Engineer: The target is ribosomal RNA large subunit methyltransferase H from a Flavobacteriales bacterium.

Target sequence: MKILIVHVGRTSNKALNSFIEEFLKRMNRFAQVELKSVDSSKGRSVSPFEVMRVEEVNIRKAINDRDQVILMDESGKSYGSRSFAKMIDDHFMHNSKRMVFVIGGAYGFSENLQSRANLMISLSKMTFNHELALAVLSEQVYRALTIINGHPYHND

Starting minibinder: GEDDEDSEEEKAEAEAMAAQLEAAKESGEMDDDRVRVIDLLIALVSGKASLKDVLDEVFAIIDSN

Folding the sequences together gives this model.
């Protein structure tokens, strides 16, 4: 089970970074989980579309043609913790393709990247900054792995 | 100092996210555990909660399930 979490931009908040690192360590008890930062084209007086295009290029360097690519976006299909765990479990029951979660920059994803993606999902309709989005995703992936790896399936 | 502007921006973002979370809680659209984790993370970035307390509570929530 191989999982990659790609995020656009720097994570400068020390407390959030420590939170994320703790969850990454714990996720690696269950799966091979990597975290990768990719650059944004900030500070060069470029249009939002050019920023998204540069970010797409950088994201594409991190992903392979055979990866299961999931874009994290508030407009995506809504998932609770149980259905999120089931989606991950069902994927790895049927193939060994790496699963890649992508957290975009401030302008979102280019159309080309959206066309490449296998799925767009939402864990909240709230609009997060990228650091908080990464922290939430890290907790939810870890929670999903505990559900998959022997935590009893809960009922309401 | 020069970094005060960045700190004020971070505080403003945290306040906006807290308001969004309160609205989401009232609508009942998110499960309580996810709401609580997000609330703890907002408190963490606002300096209202320590990393240790946040981690302890989040792991307790996960382990109770």

Analyst: All structures and binding effects here are a model's predictions, presumably reasonable but not measured.

Engineer: The first variant changes the binder's L to Y at position 41 and N to Y at position 65. L41 nestles among target F19, L132, A135 and V136, and N65's backbone hydrogen-bonds to H151. What happens to binding?

Analyst: It is predicted to suffer. Y41 hydrogen-bonds to target E139 but leaves L132 and A135, Y65 touches I147, and the binder shifts. Tyrosine may be too bulky for leucine's hydrophobic site.

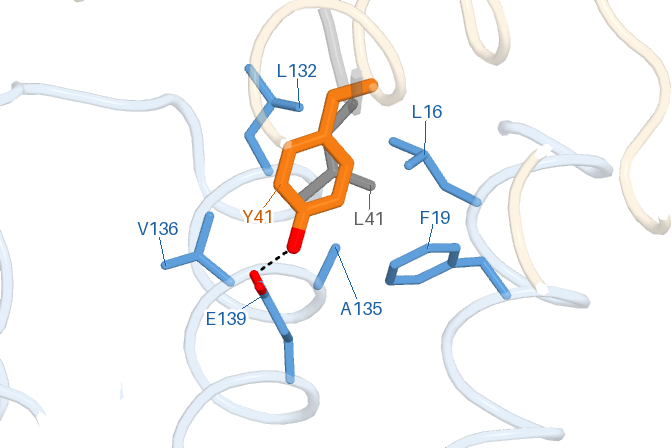
L to Y at position 41 near target F19, V136 and E139, with the old side chain gray, the new orange and the target blue. Dashes in these pictures mark polar contacts in a single prediction; the text follows the consensus of the predictions, so the two can differ.

Engineer: How do D to E at position 31 and V to Q at position 45 affect affinity? Loop residue D31 grazes target S81, and V45 contacts L16.

Analyst: Predicted affinity increases, making this the best design so far. E31 hydrogen-bonds to target S81, probably through its extra reach. Q45 keeps L16 and bonds to N129 and, through its backbone, N13. Either mutation could be responsible.

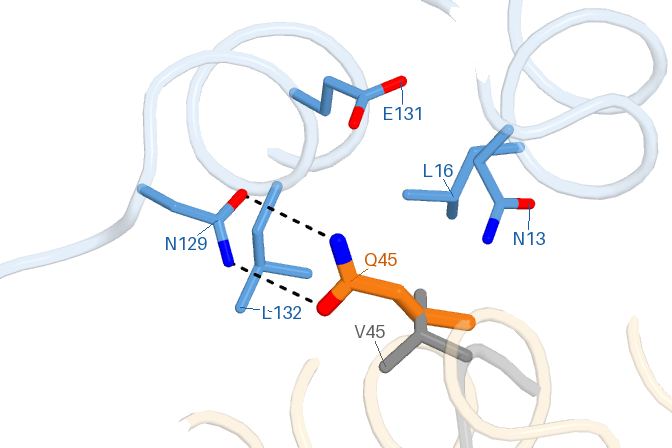
V to Q at position 45 near target N13, L16 and N129.

Engineer: Would Q to K at position 20 with I to V at position 38 gain or lose affinity? Both touch target M126; Q20 also hydrogen-bonds to T127's backbone, and I38 meets F128.

Analyst: Likely neither, by prediction, so neither is kept. K20 loses the hydrogen bond and V38 loses M126, suggesting those contacts are dispensable.

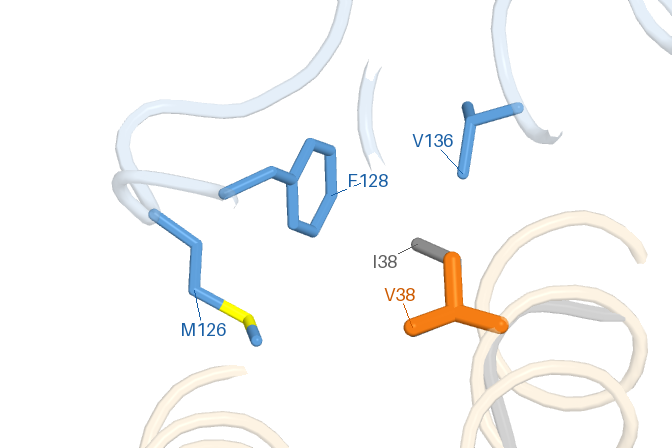
I to V at position 38 near target M126 and F128.

Engineer: Would E to P at position 31 and L to V at position 44 hurt the grip? E31 bonds to target S81, while L44 covers A15, L16 and F19.

Analyst: Yes, modelled binding weakens. Proline has no polar side chain to offer S81, and the shorter valine only brushes A15 and L16. Both losses may matter.

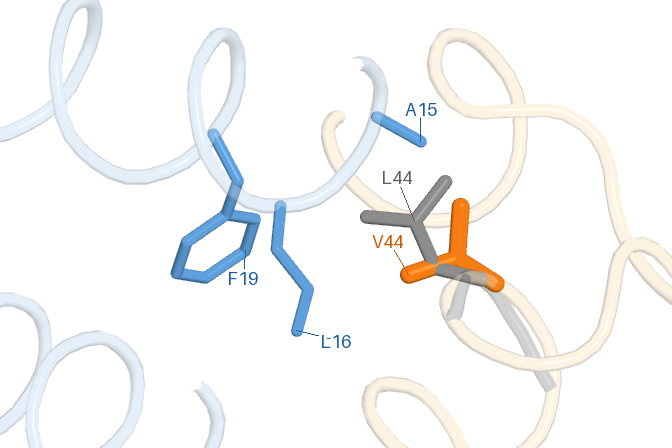
L to V at position 44 near target A15, L16 and F19.

Engineer: Is R to L at position 34 with I to V at position 38 a gain or a loss? R34 hydrogen-bonds to target Q140 and the Y79 and L123 backbones; I38 contacts M126 and F128.

Analyst: Neither, as computed, and the best design so far stands. L34 merely rests against target Q140, while V38 keeps both partners. The contacts don't explain why losing arginine's bonds costs so little.

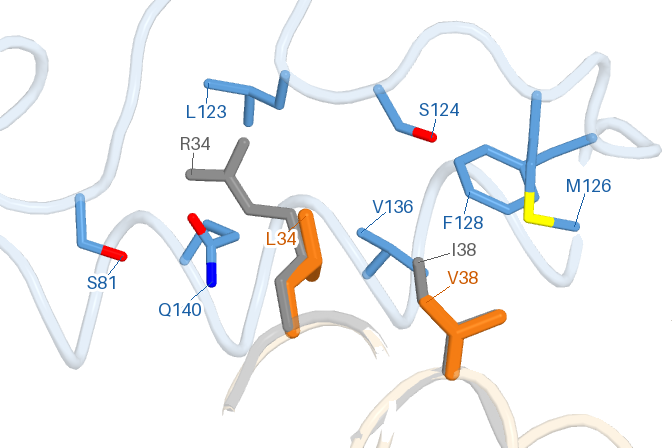
R to L at position 34 and I to V at position 38 near target M126, F128 and Q140.

Engineer: Do I to L at position 38 and V to F at position 58 weaken or strengthen the grip? I38 lies against target M126 and F128, V58 against F19 and F23.

Analyst: They weaken it greatly in the prediction. L38 loses target M126. F58 adds E139 and Y153, but binder L55 and I62 lose F23, so the ring may crowd its helix out of place.

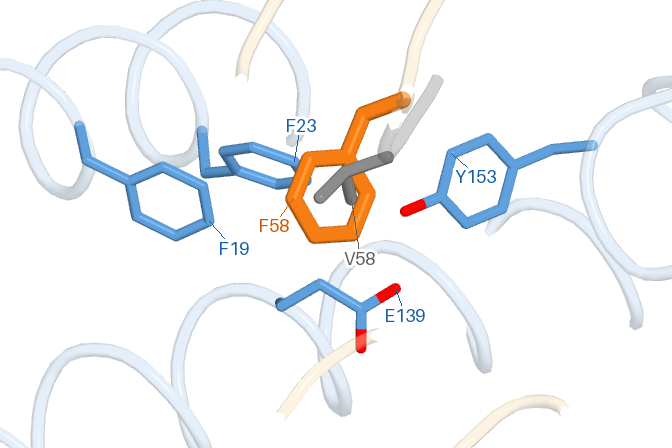
V to F at position 58 near target F19, F23, E139 and Y153.

Engineer: How does binding respond to M to Q at position 17 and Q to M at position 45? M17 touches target L132; Q45 contacts N13, L16 and N129.

Analyst: Predicted binding improves, and this becomes the best design so far. Q17 keeps target L132, adds F128 and hydrogen-bonds to the T127 and N129 backbones. M45 retains N13 and L16 but not N129. An amide plausibly suits that loop's available backbone, though the mutations aren't separated.

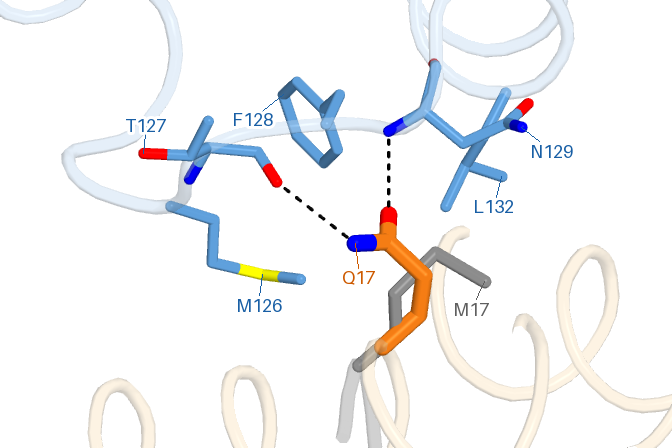
M to Q at position 17 near target T127, F128, N129 and L132.

Engineer: What about affinity with R to Q at position 34 and M to A at position 45? R34 links target Y79, L123 and Q140; M45 meets N13 and L16.

Analyst: Computed affinity decreases. Q34 bonds only to target L123. A45 keeps its partners with less hydrophobic surface, and binder Q17 loses its N129 bond. Either shortening could contribute.

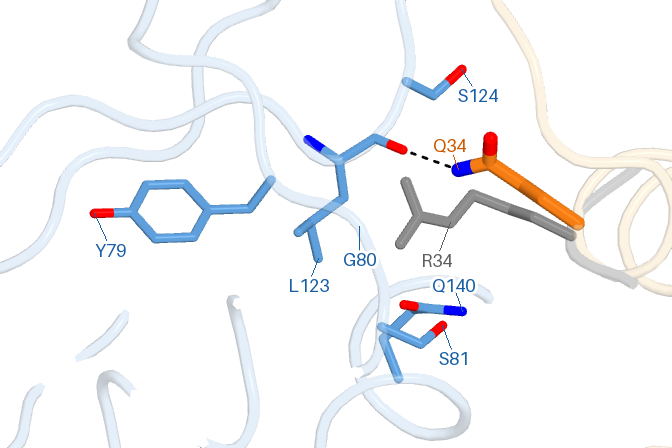
R to Q at position 34 near target Y79, L123 and Q140.

Engineer: Is L to Y at position 21 with R to H at position 34 likely to gain affinity? L21 touches target M126, and R34 bridges Y79, L123 and Q140.

Analyst: It is predicted to lose some. Y21 stays on target M126, while H34 bonds only to L123 and leans on Q140. Since leucine was tolerated at 34, lost hydrogen bonds alone are an incomplete explanation.

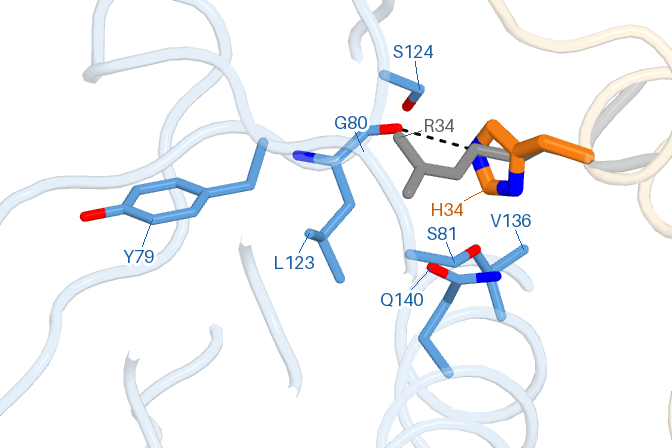
R to H at position 34 near target Y79, L123 and Q140.

Engineer: Would L to I at position 44 and I to V at position 62 hurt? L44 contacts target A15, L16 and F19; I62 contacts F23, E139, Y142 and R143.

Analyst: Yes, binding is expected to weaken. I44 misses target F19, as valine did, and V62 trades its partners for H151 and Y153. Both positions may need their original reach.

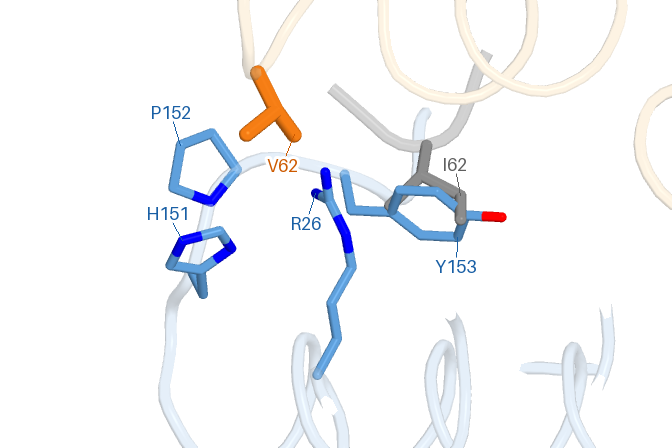
I to V at position 62 near target H151 and Y153, with the old binder overlaid on the new pose.

Engineer: Gain or loss for E to D at position 29 and L to R at position 51? E29 touches target K125; L51 touches S18 and F19.

Analyst: Neither is predicted, so both are dropped. D29 nearly leaves target K125. R51 gives up F19 but hydrogen-bonds to S18 and forms a salt bridge with E22, perhaps an even exchange.

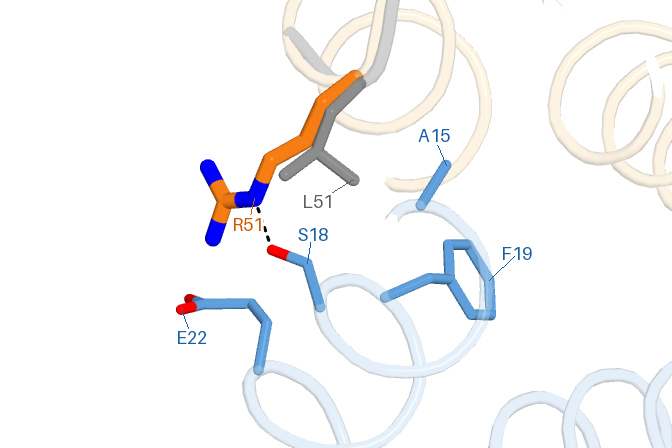
L to R at position 51 near target S18, F19 and E22.

Engineer: Do S to A at position 64 and N to Q at position 65 change the grip? S64 has no lasting contact, and N65 skims target R82, R143 and Y153.

Analyst: The modelled grip is essentially unchanged, and neither is kept. A64 stays free, while Q65 bonds to target R143 and touches I147. Contacts at a chain end may be too mobile to help.

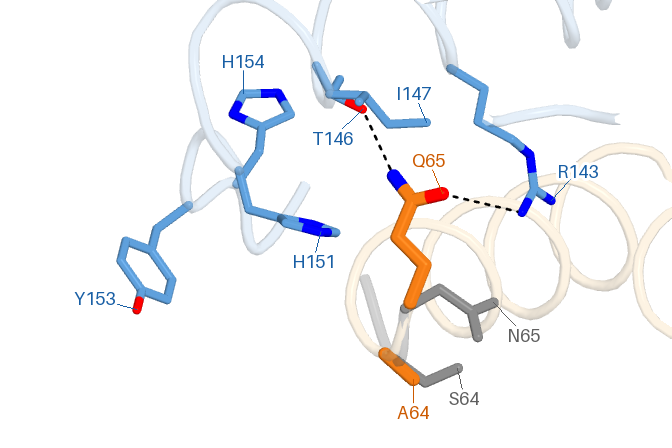
S to A at position 64 and N to Q at position 65 near target R143 and I147.

Engineer: What do V to E at position 37 and L to D at position 55 do? V37 sits against target E139; L55 against F19, E22 and F23.

Analyst: Predicted binding suffers severely. E37 bonds to target Q140 but puts negative charge beside E139, D55 loses all steady contact, and binder D33 loses its salt bridge to R143. Repulsion and lost hydrophobic packing probably combine.

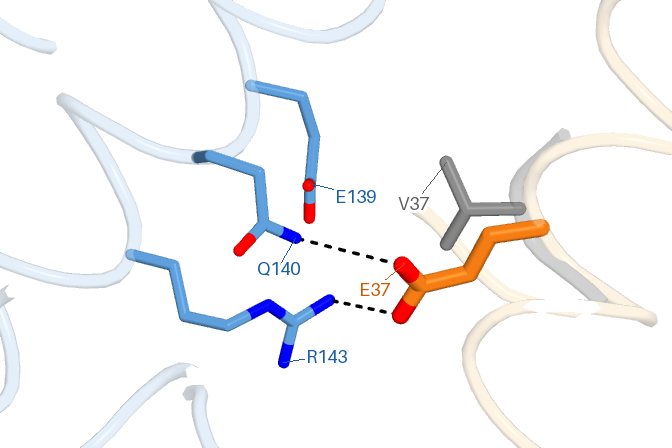
V to E at position 37 near target E139 and Q140.

Engineer: How do R to I at position 34 and L to K at position 51 affect affinity? R34 bonds to target Y79, L123 and Q140; L51 contacts S18 and F19.

Analyst: Computed affinity falls. I34 only touches target Q140, and K51 bonds to S18 but leaves F19. Unlike arginine there, lysine makes no compensating bridge to E22, which may contribute.

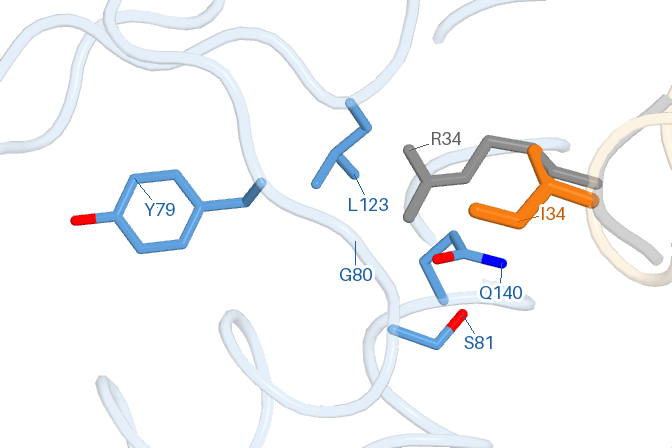
R to I at position 34 near target Y79, L123 and Q140.

Engineer: Would M to W at position 30 with F to E at position 59 gain or lose affinity? M30 touches target S124; F59 lies among E22, F23, R26 and Y142.

Analyst: A large loss is predicted. W30 adds target K125 and M126, while E59 has only a salt bridge to R26. That probably cannot replace a well-fitted aromatic ring.

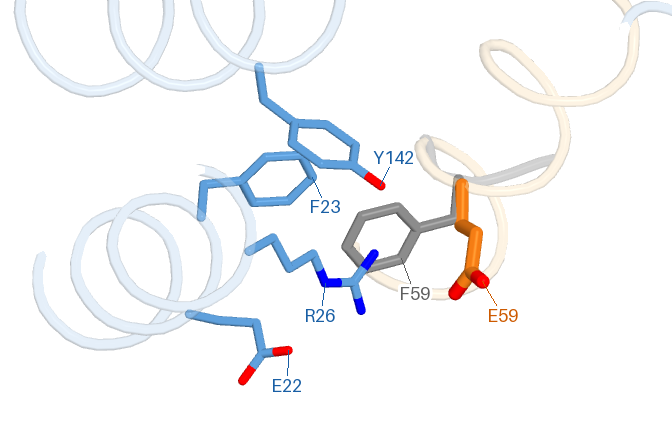
F to E at position 59 near target E22, F23, R26 and Y142.

Engineer: Would A to K at position 19 and V to I at position 37 hurt? Binder A19 has no stable partner, and V37 contacts target E139.

Analyst: No, predicted binding holds steady, so the best design so far stays. K19 remains unengaged and I37 still touches target E139, suggesting room for a slightly larger nonpolar residue.

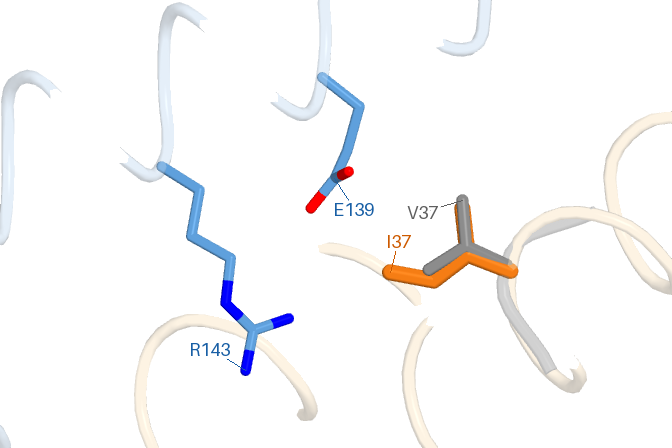
V to I at position 37 near target E139 and R143.

Engineer: Are L to S at position 21 and F to W at position 59 a gain or a loss? L21 meets target M126; F59 meets E22, F23, R26 and Y142.

Analyst: A large predicted loss. S21 still touches target M126, but W59 loses Y142. Tryptophan may fit poorly, and serine may weaken hydrophobic packing.

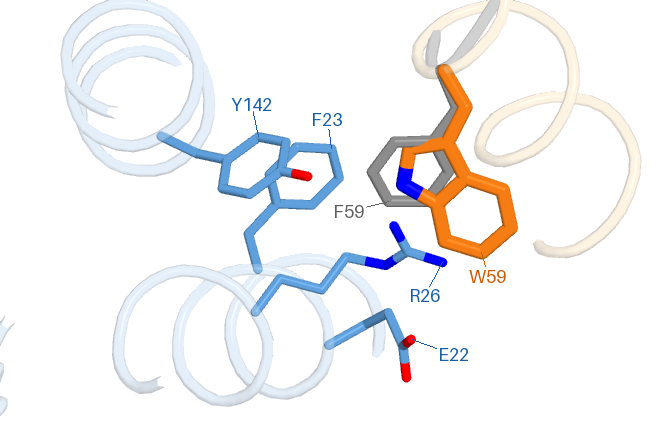
F to W at position 59 near target E22, F23, R26 and Y142.

Engineer: Which design is best overall?

Analyst: The one carrying Q17, E31 and M45, predicted to bind better than the start, with a confidently modelled interface: GEDDEDSEEEKAEAEAQAAQLEAAKESGEMEDDRVRVIDLLIALMSGKASLKDVLDEVFAIIDSN

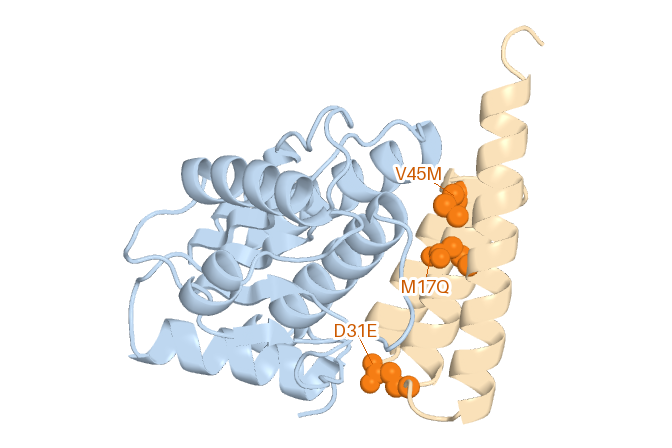
The final complex, target pale blue and binder pale orange, with changed side chains as orange spheres.

Engineer: What does this target want from a binder?

Analyst: The predictions favor a closely fitted hydrophobic core: binder L41, L44, L55, V58, F59 and I62 against the target's helices around F19, F23, L132 and Y142, with M45 on L16. Around it, they favor polar side chains that reach target loops, Q17 at T127 and N129, and E31 at S81. R34 is the safest choice at its position, although leucine is tolerated alongside V38. Position 37 suits valine or isoleucine, and the binder's tail appears forgiving.

Because mutations came in pairs, individual blame is uncertain, but the predictions argue against larger rings at 41, 58 and 59, valine or isoleucine at 44, valine at 62, and acids at 37, 55 and 59.